# Nanobody variants against bacterial ribosomal protein bS20

The target is bS20, a protein of the small subunit of the bacterial ribosome. The site is a helical surface toward its C-terminal end, where hydrophobic side chains lie among polar and charged ones.

Target sequence: MANHKSALKRARQNEERRIRNRARKTRMKNVIRSLEEAIASNSRETALERLKMAVSVIDTTASRGVIHKNTASRKVARLSKRVNAL

Starting nanobody (VHH, 121 residues): EVQLVESGGGVVQPGRSLRLSCAASGLLILAYSMHWVRQAPGKGLEWIGNIDQNGSTNYNPSLKSLVTISRDDSTNTLYLQMNSLRAEDTAIYYCARDRWLSGSGGNFDYWGKGTLVTVSS

Predicted structure:
């Protein structure tokens, strides 16, 4: 009885975590897409503003364990280099 | 090519204030945790503080009342303001980039060549 309740709680918590992690990845993809649009339009001021947002979201995504910190560092470095070239 | 170039060092009298600059090229400092570190003659490296990509600052507790770190994203320049300088503040001052976001790793992958501050009466 107690083991059943604990197992059901863990299963619910695991599903809730999976949903949150998918939402976090979607948020990250959206902010990166928004930044890439600013880069494509060669708008340095807009791209710098969107880069600040993207770095914050990427950092948060990594701190929550959704992506590895090496992945986050690589994404930021690549995006930052593109914006710096504008 | 990434370059960090410190400036603003020199000989100053005790009790005076001094602002150091770190001009960055080849990277955007707004994307990283940027740090100030110093090395007094014959001593090891001493961490001064950082400013992270969100603009939050952290300082070495022994220096907190004497220093302020800021940055200007439009000029891609990092600053260190030092007040009430003392002879023990004589050191080479470096700016550095933390490889990790939020500055938690202490793994500095790019450094400037440093600027010498001499506090002498």
């Amino acid at each position: 009885m107690a083991n059943h309740k604990s197992a059901l709680k863990r299963a619910r918590q695991n599903e809730e975590r999976r949903i949150r992690n998918r939402a976090r990845k979607t948020r990250m993809k959206n902010v990166i897409r928004s930044l890439e649009e600013a880069i494509a339009s060669n708008s340095r001021e807009t791209a710098l503003e969107r880069l600040k947002m993207a770095v914050s979201v990427i950092d948060t995504t990594a701190s929550r364990g959704v992506i590895h910190k090496n992945t986050a560092s690589r994404k930021v470095a690549r995006l930052s280099k593109r914006v710096n070239a504008l | 090519e990434v370059q960090l170039v410190e400036s603003g060092g020199g000989v100053v009298q005790p009790g005076r204030s001094l602002r150091l600059s770190c001009a960055a090229s080849g990277l955007l400092i707004l994307a990283y945790s940027m740090h100030w570190v110093r090395q007094a003659p014959g001593k090891g490296l001493e961490w001064i503080g950082n400013i992270d990509q969100n603009g939050s600052t952290n300082y070495n507790p022994s220096l907190k009342s004497l220093v302020t770190i800021s940055r200007d994203d439009s000029t891609n320049t990092l600053y260190l303001q030092m007040n009430s300088l003392r002879a023990e503040d004589t050191a080479i001052y470096y700016c550095a980039r933390d490889r990790w976001l939020s500055g938690s790793g202490g793994n500095f992958d790019y450094w400037g060549k440093g600027t010498l501050v001499t506090v002498s009466s």

Residues are numbered sequentially along each chain, not by an antibody scheme. All structures here are computed, so every effect on binding is a prediction rather than a measurement. Each step makes one or two replacements in the template, the best design so far, and is compared with it.

At the start, the nanobody's L28, L30 and Y32 in CDR1 rest on target residues that include L51, V76 and V83. Its CDR3 brings W100 and L101 to the site, while Q53 in CDR2 and S102 in CDR3 hydrogen-bond to target D59.

1. What does Y32->F do in CDR1? It gives a better predicted binder, which becomes the template. Tyrosine rests against target V76, whereas phenylalanine also reaches A77 and S80. Losing the hydroxyl probably lets the ring settle more closely against this largely nonpolar patch.

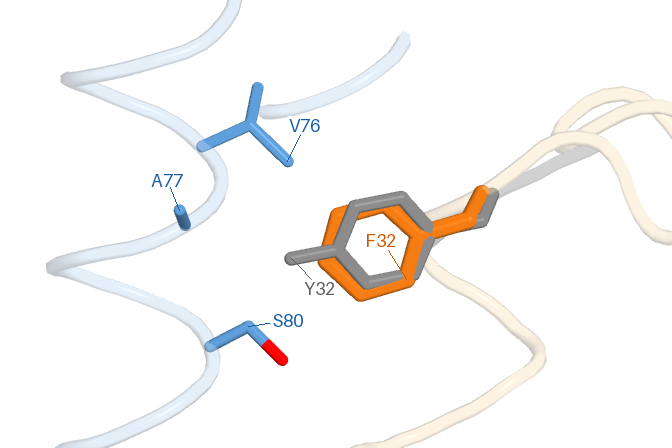
Y32->F beside target V76, A77 and S80, with the old side chain gray, the new one orange and the target residues blue. These views use one predicted model apiece and draw its polar contacts as dashes; the text goes by what most predictions agree on, which may be fewer bonds.

2. How does F32->I fare at the same position? It underperforms badly in silico. The template holds its ring against target V76, A77 and S80, but the variant cannot be placed reliably. Isoleucine is hydrophobic too, which suggests that a shorter, branched shape is the trouble.

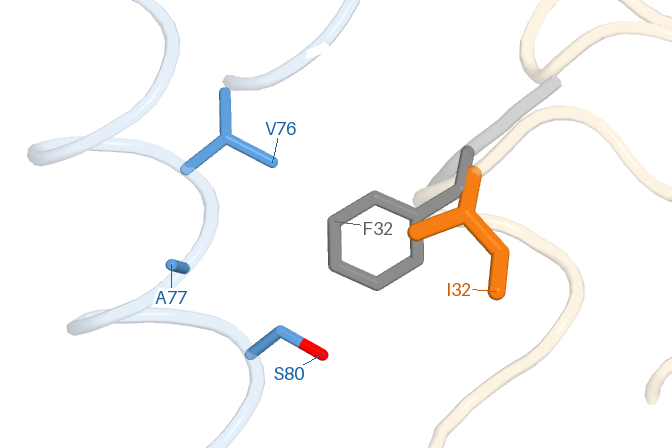
F32->I with target V76, A77 and S80.

3. What happens when CDR1 takes both L28->V and A31->T? The result is a far poorer predicted binder. In the template, L28 lies against the target's C-terminal end, including V83 and N84, and A31 grazes target V55, V76 and S80. The variant has no dependable modelled position. Valine may fall short or threonine may crowd the surface, but the effects cannot be separated.

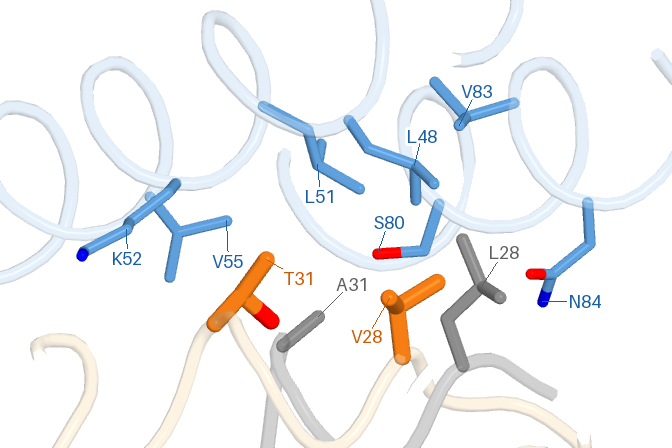
L28->V and A31->T with target L48, L51, K52, V55, S80, V83 and N84.

4. What about leucine in CDR1, with F32->L? This underperforms by a wide margin in silico. No trustworthy complex emerges to compare with the ring's contacts at target V76, A77 and S80. Leucine branches farther from the backbone than isoleucine does, yet both fare poorly, pointing to a need for a broad, flat ring.

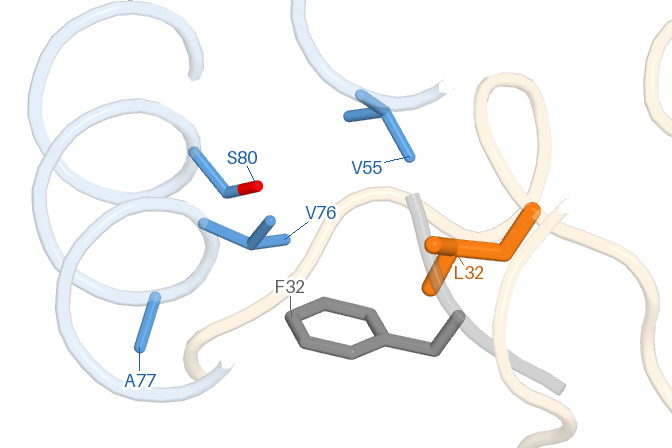
F32->L with target V55, V76, A77 and S80.

5. How does the neighbouring CDR1 position respond to A31->F? Predicted binding is far poorer. Alanine only brushes target V55, V76 and S80, and with phenylalanine the nanobody's placement becomes uncertain. A light contact need not mean spare room: the space may hold little more than a methyl group.

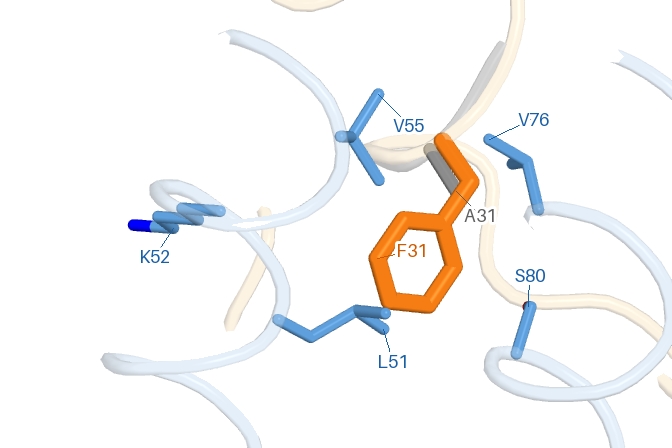
A31->F laid onto the earlier design's pose, with target L51, K52, V55, V76 and S80.

6. What comes of pairing Q53->N in CDR2 with L101->W in CDR3? The pair strongly underperforms in silico. In the template, Q53 meets target V55 and L101 nestles against target D59, A72 and V76, while the variant finds no convincing arrangement. Tryptophan could be too bulky or asparagine too short, and neither is tested alone.

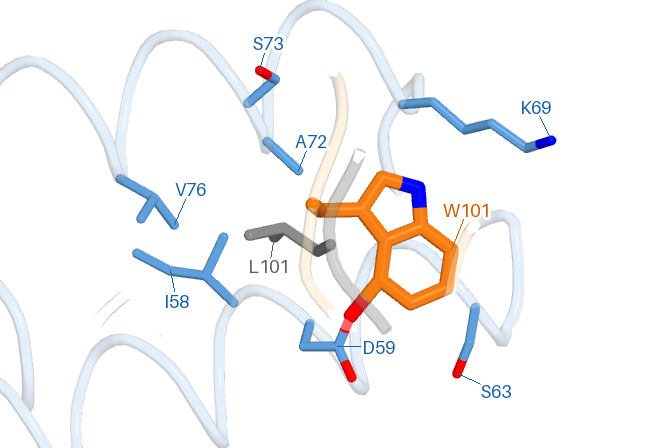
L101->W with target I58, D59, S63, K69, A72, S73 and V76.

7. What is the effect of D52->H in CDR2? It far outperforms the template in silico and is carried forward. The aspartate has no stable partner on the target, whereas histidine hydrogen-bonds to target D59, and the nanobody's S102 gives up its own bond to that residue. The likely benefit is twofold: a negative charge disappears from near an acidic side chain, and a hydrogen-bond donor takes its place.

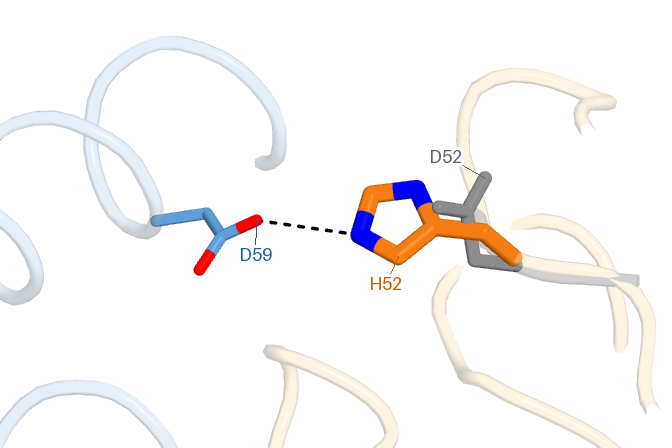
D52->H with target D59.

8. How does histidine do in CDR3, as L101->H? It makes a much poorer predicted binder. Leucine lies against target D59, A72, S73 and V76. Histidine keeps much of that packing and adds hydrogen bonds to D59 and S73, but the nanobody loses the bond from H52 to target D59 and the one from the R99 backbone to target S73. The new polar contacts seem to come at the expense of existing ones.

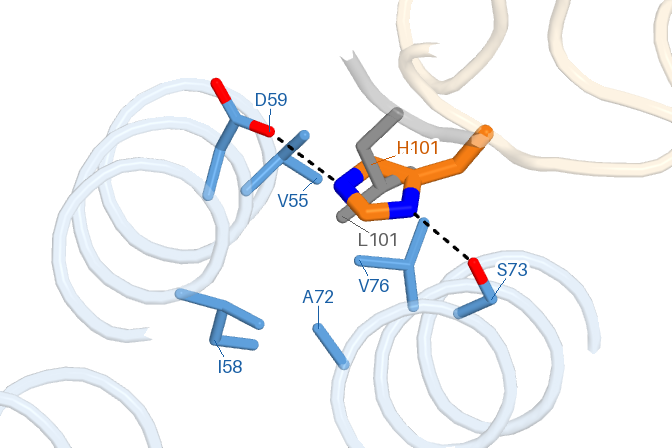
L101->H with target V55, I58, D59, A72, S73 and V76.

9. And L101->G at that same position? It also underperforms heavily in silico, leaving the complex poorly defined. Glycine has no side chain to cover target D59, A72, S73 and V76 as leucine does, and it may loosen the loop as well.

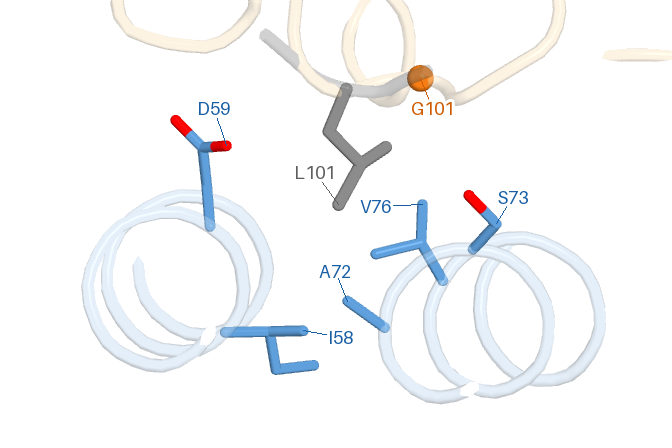
L101->G with target I58, D59, A72, S73 and V76.

10. What does G26->F bring to the start of CDR1? The variant is a poorer predicted binder. Glycine and phenylalanine both just skim target N84, so the contacts do not explain the drop. The loop may rely on glycine's backbone freedom.

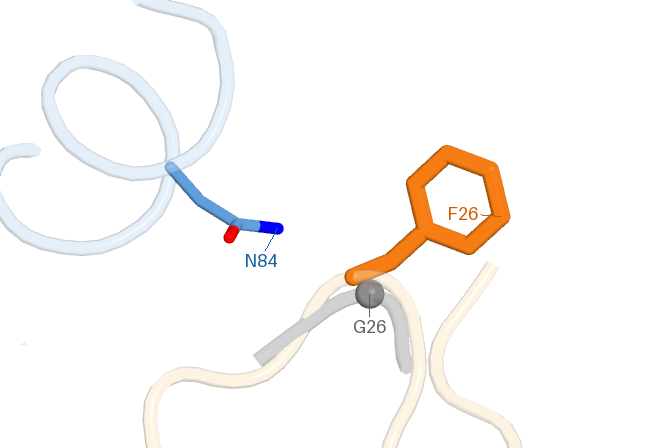
G26->F with target N84.

11. Does S102->V in CDR3 make a difference? Yes, it underperforms sharply in silico. Serine lightly touches target D59, while valine makes no lasting contact, and the nanobody's F32 loses its hold on target A77. A branched, nonpolar group may sit poorly near the acid and shift the wider interface.

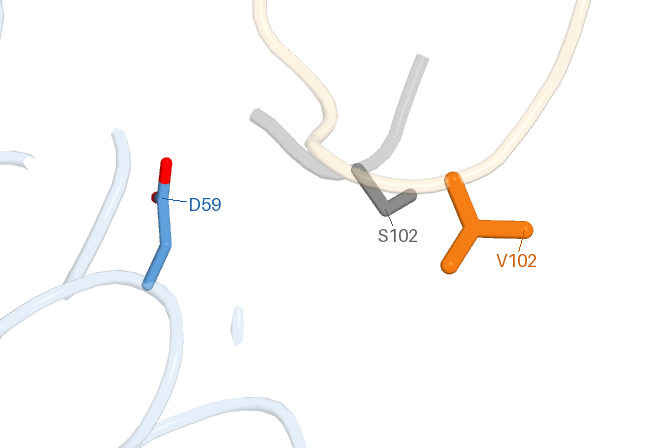
S102->V with target D59.

12. Where does W100->K in CDR3 lead? It leads to a far poorer predicted binder. Tryptophan leans on target K69 and N70, whereas lysine merely grazes target S73. The broad ring surface is gone, and a positive charge is probably unwelcome beside the target's K69.

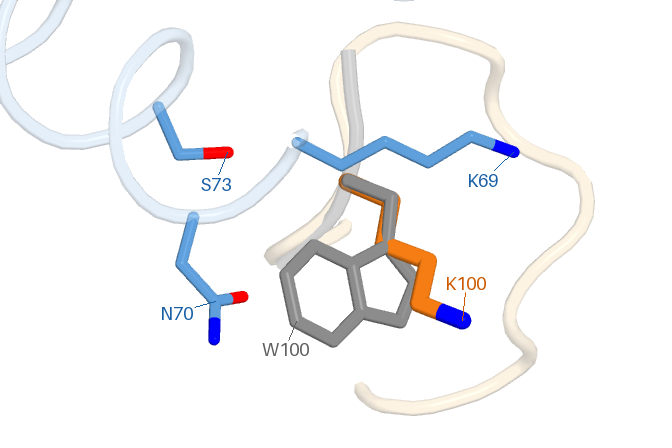
W100->K with target K69, N70 and S73.

13. How do A31->S in CDR1 and L101->N in CDR3 perform together? They greatly underperform in silico. Serine turns alanine's faint contacts into a hydrogen bond with target S80, and the nanobody's W100 gains contact with target S73. Asparagine bonds to target D59 but abandons leucine's packing against A72, S73 and V76, and the nanobody's H52 loses its bond to D59. The added polar contacts apparently do not repay these losses, though neither replacement can be singled out.

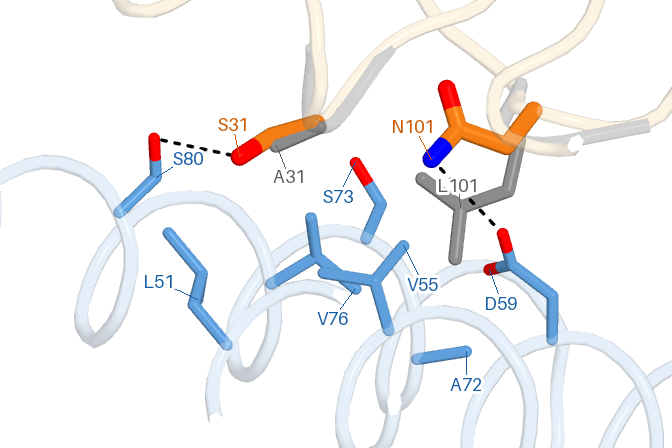
A31->S and L101->N with target L51, V55, D59, A72, S73, V76 and S80.

14. What does F32->L do now that the template carries H52? It is again a much poorer predicted binder. Leucine keeps no steady contact where the ring meets target V76, A77 and S80. The nanobody's R99 also loses its backbone bond to target S73, and its R71 comes close to the similarly positive target K52. The ring may therefore help orient the whole nanobody.

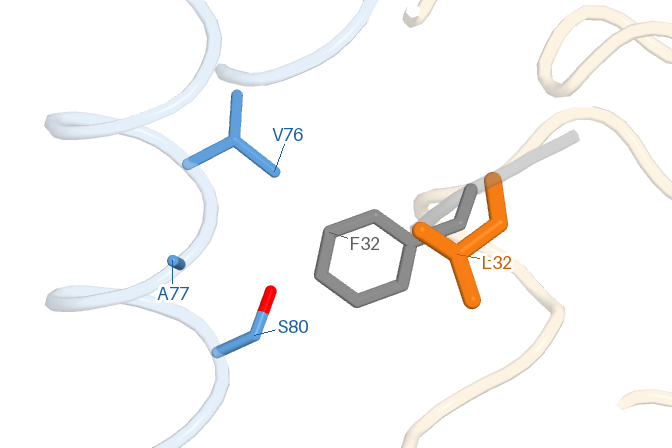
F32->L with target V76, A77 and S80.

15. What follows from I29->L in CDR1 together with Q53->S in CDR2? The pair outperforms the template in silico, and both replacements are kept. Neither residue at position 29 engages the target consistently, and serine only brushes target V55, where glutamine presses against it. The contacts do not account for the gain, which could come from either replacement or both.

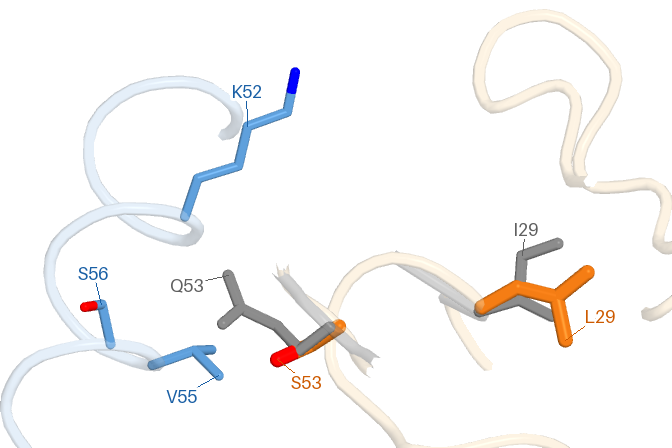
I29->L and Q53->S with target K52, V55 and S56.

16. How does W100->H in CDR3 compare? It is about level in silico, and the template keeps tryptophan. Where tryptophan lies against target K69 and N70, histidine rests on K69 and hydrogen-bonds to N70. That bond may compensate for the smaller ring.

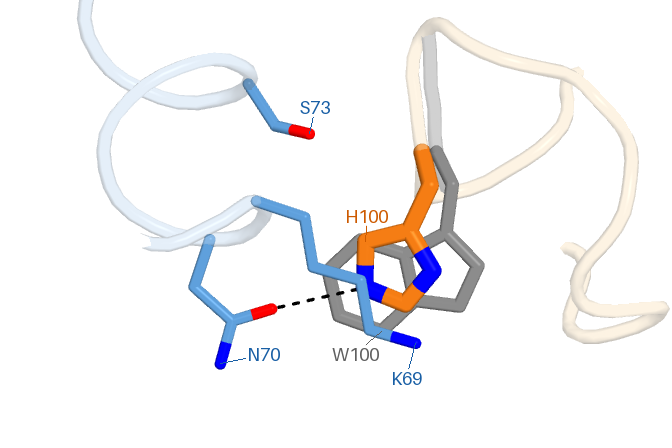
W100->H with target K69, N70 and S73.

17. What about A31->P in CDR1 combined with W100->F in CDR3? This is a far poorer predicted binder. The template's A31 sits lightly by target V55, V76 and S80, and its W100 meets target K69 and N70, but the variant has no reliable placement. Proline may distort CDR1, and phenylalanine offers neither tryptophan's size nor histidine's hydrogen bonding. Either could be responsible.

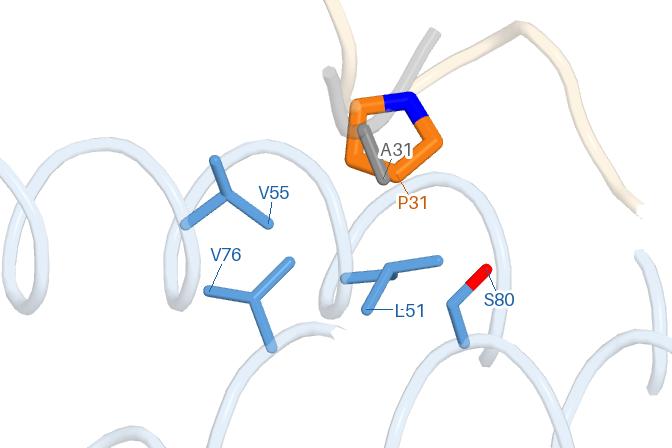
A31->P with target L51, V55, V76 and S80.

The best design overall comes from step 15 and carries I29->L, Y32->F, D52->H and Q53->S. It is a far better predicted binder than the start, and its interface is modelled with confidence.

Final sequence: EVQLVESGGGVVQPGRSLRLSCAASGLLLLAFSMHWVRQAPGKGLEWIGNIHSNGSTNYNPSLKSLVTISRDDSTNTLYLQMNSLRAEDTAIYYCARDRWLSGSGGNFDYWGKGTLVTVSS

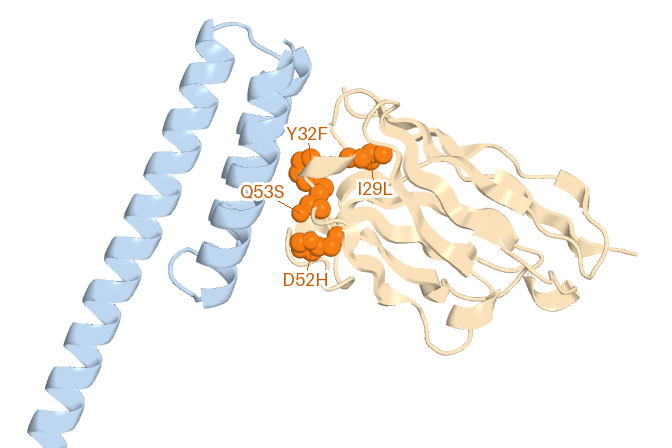
The whole final complex, with the target pale blue, the nanobody pale orange and the side chains that differ from the start as orange spheres.

So what does bS20 want from a binder? The predictions favor a hydrophobic CDR1, with L28 against target V83 and N84, L30 against target L51 and K52, and F32 across target V76, A77 and S80. In CDR2 they favor histidine over aspartate at position 52, as a hydrogen-bond partner for target D59. In CDR3 they favor leucine at 101 against target D59, A72, S73 and V76, an R99 backbone bonded to target S73, and tryptophan or histidine at 100 beside target K69 and N70. The nanobody's L29 and S53 are supported only as a pair.

The predictions also favor keeping the nanobody's G26, A31 and S102, small residues that contribute little direct contact. They argue against branched aliphatic side chains at 32, lysine at 100, and glycine or a polar side chain at 101, where new hydrogen bonds come with the loss of established contacts.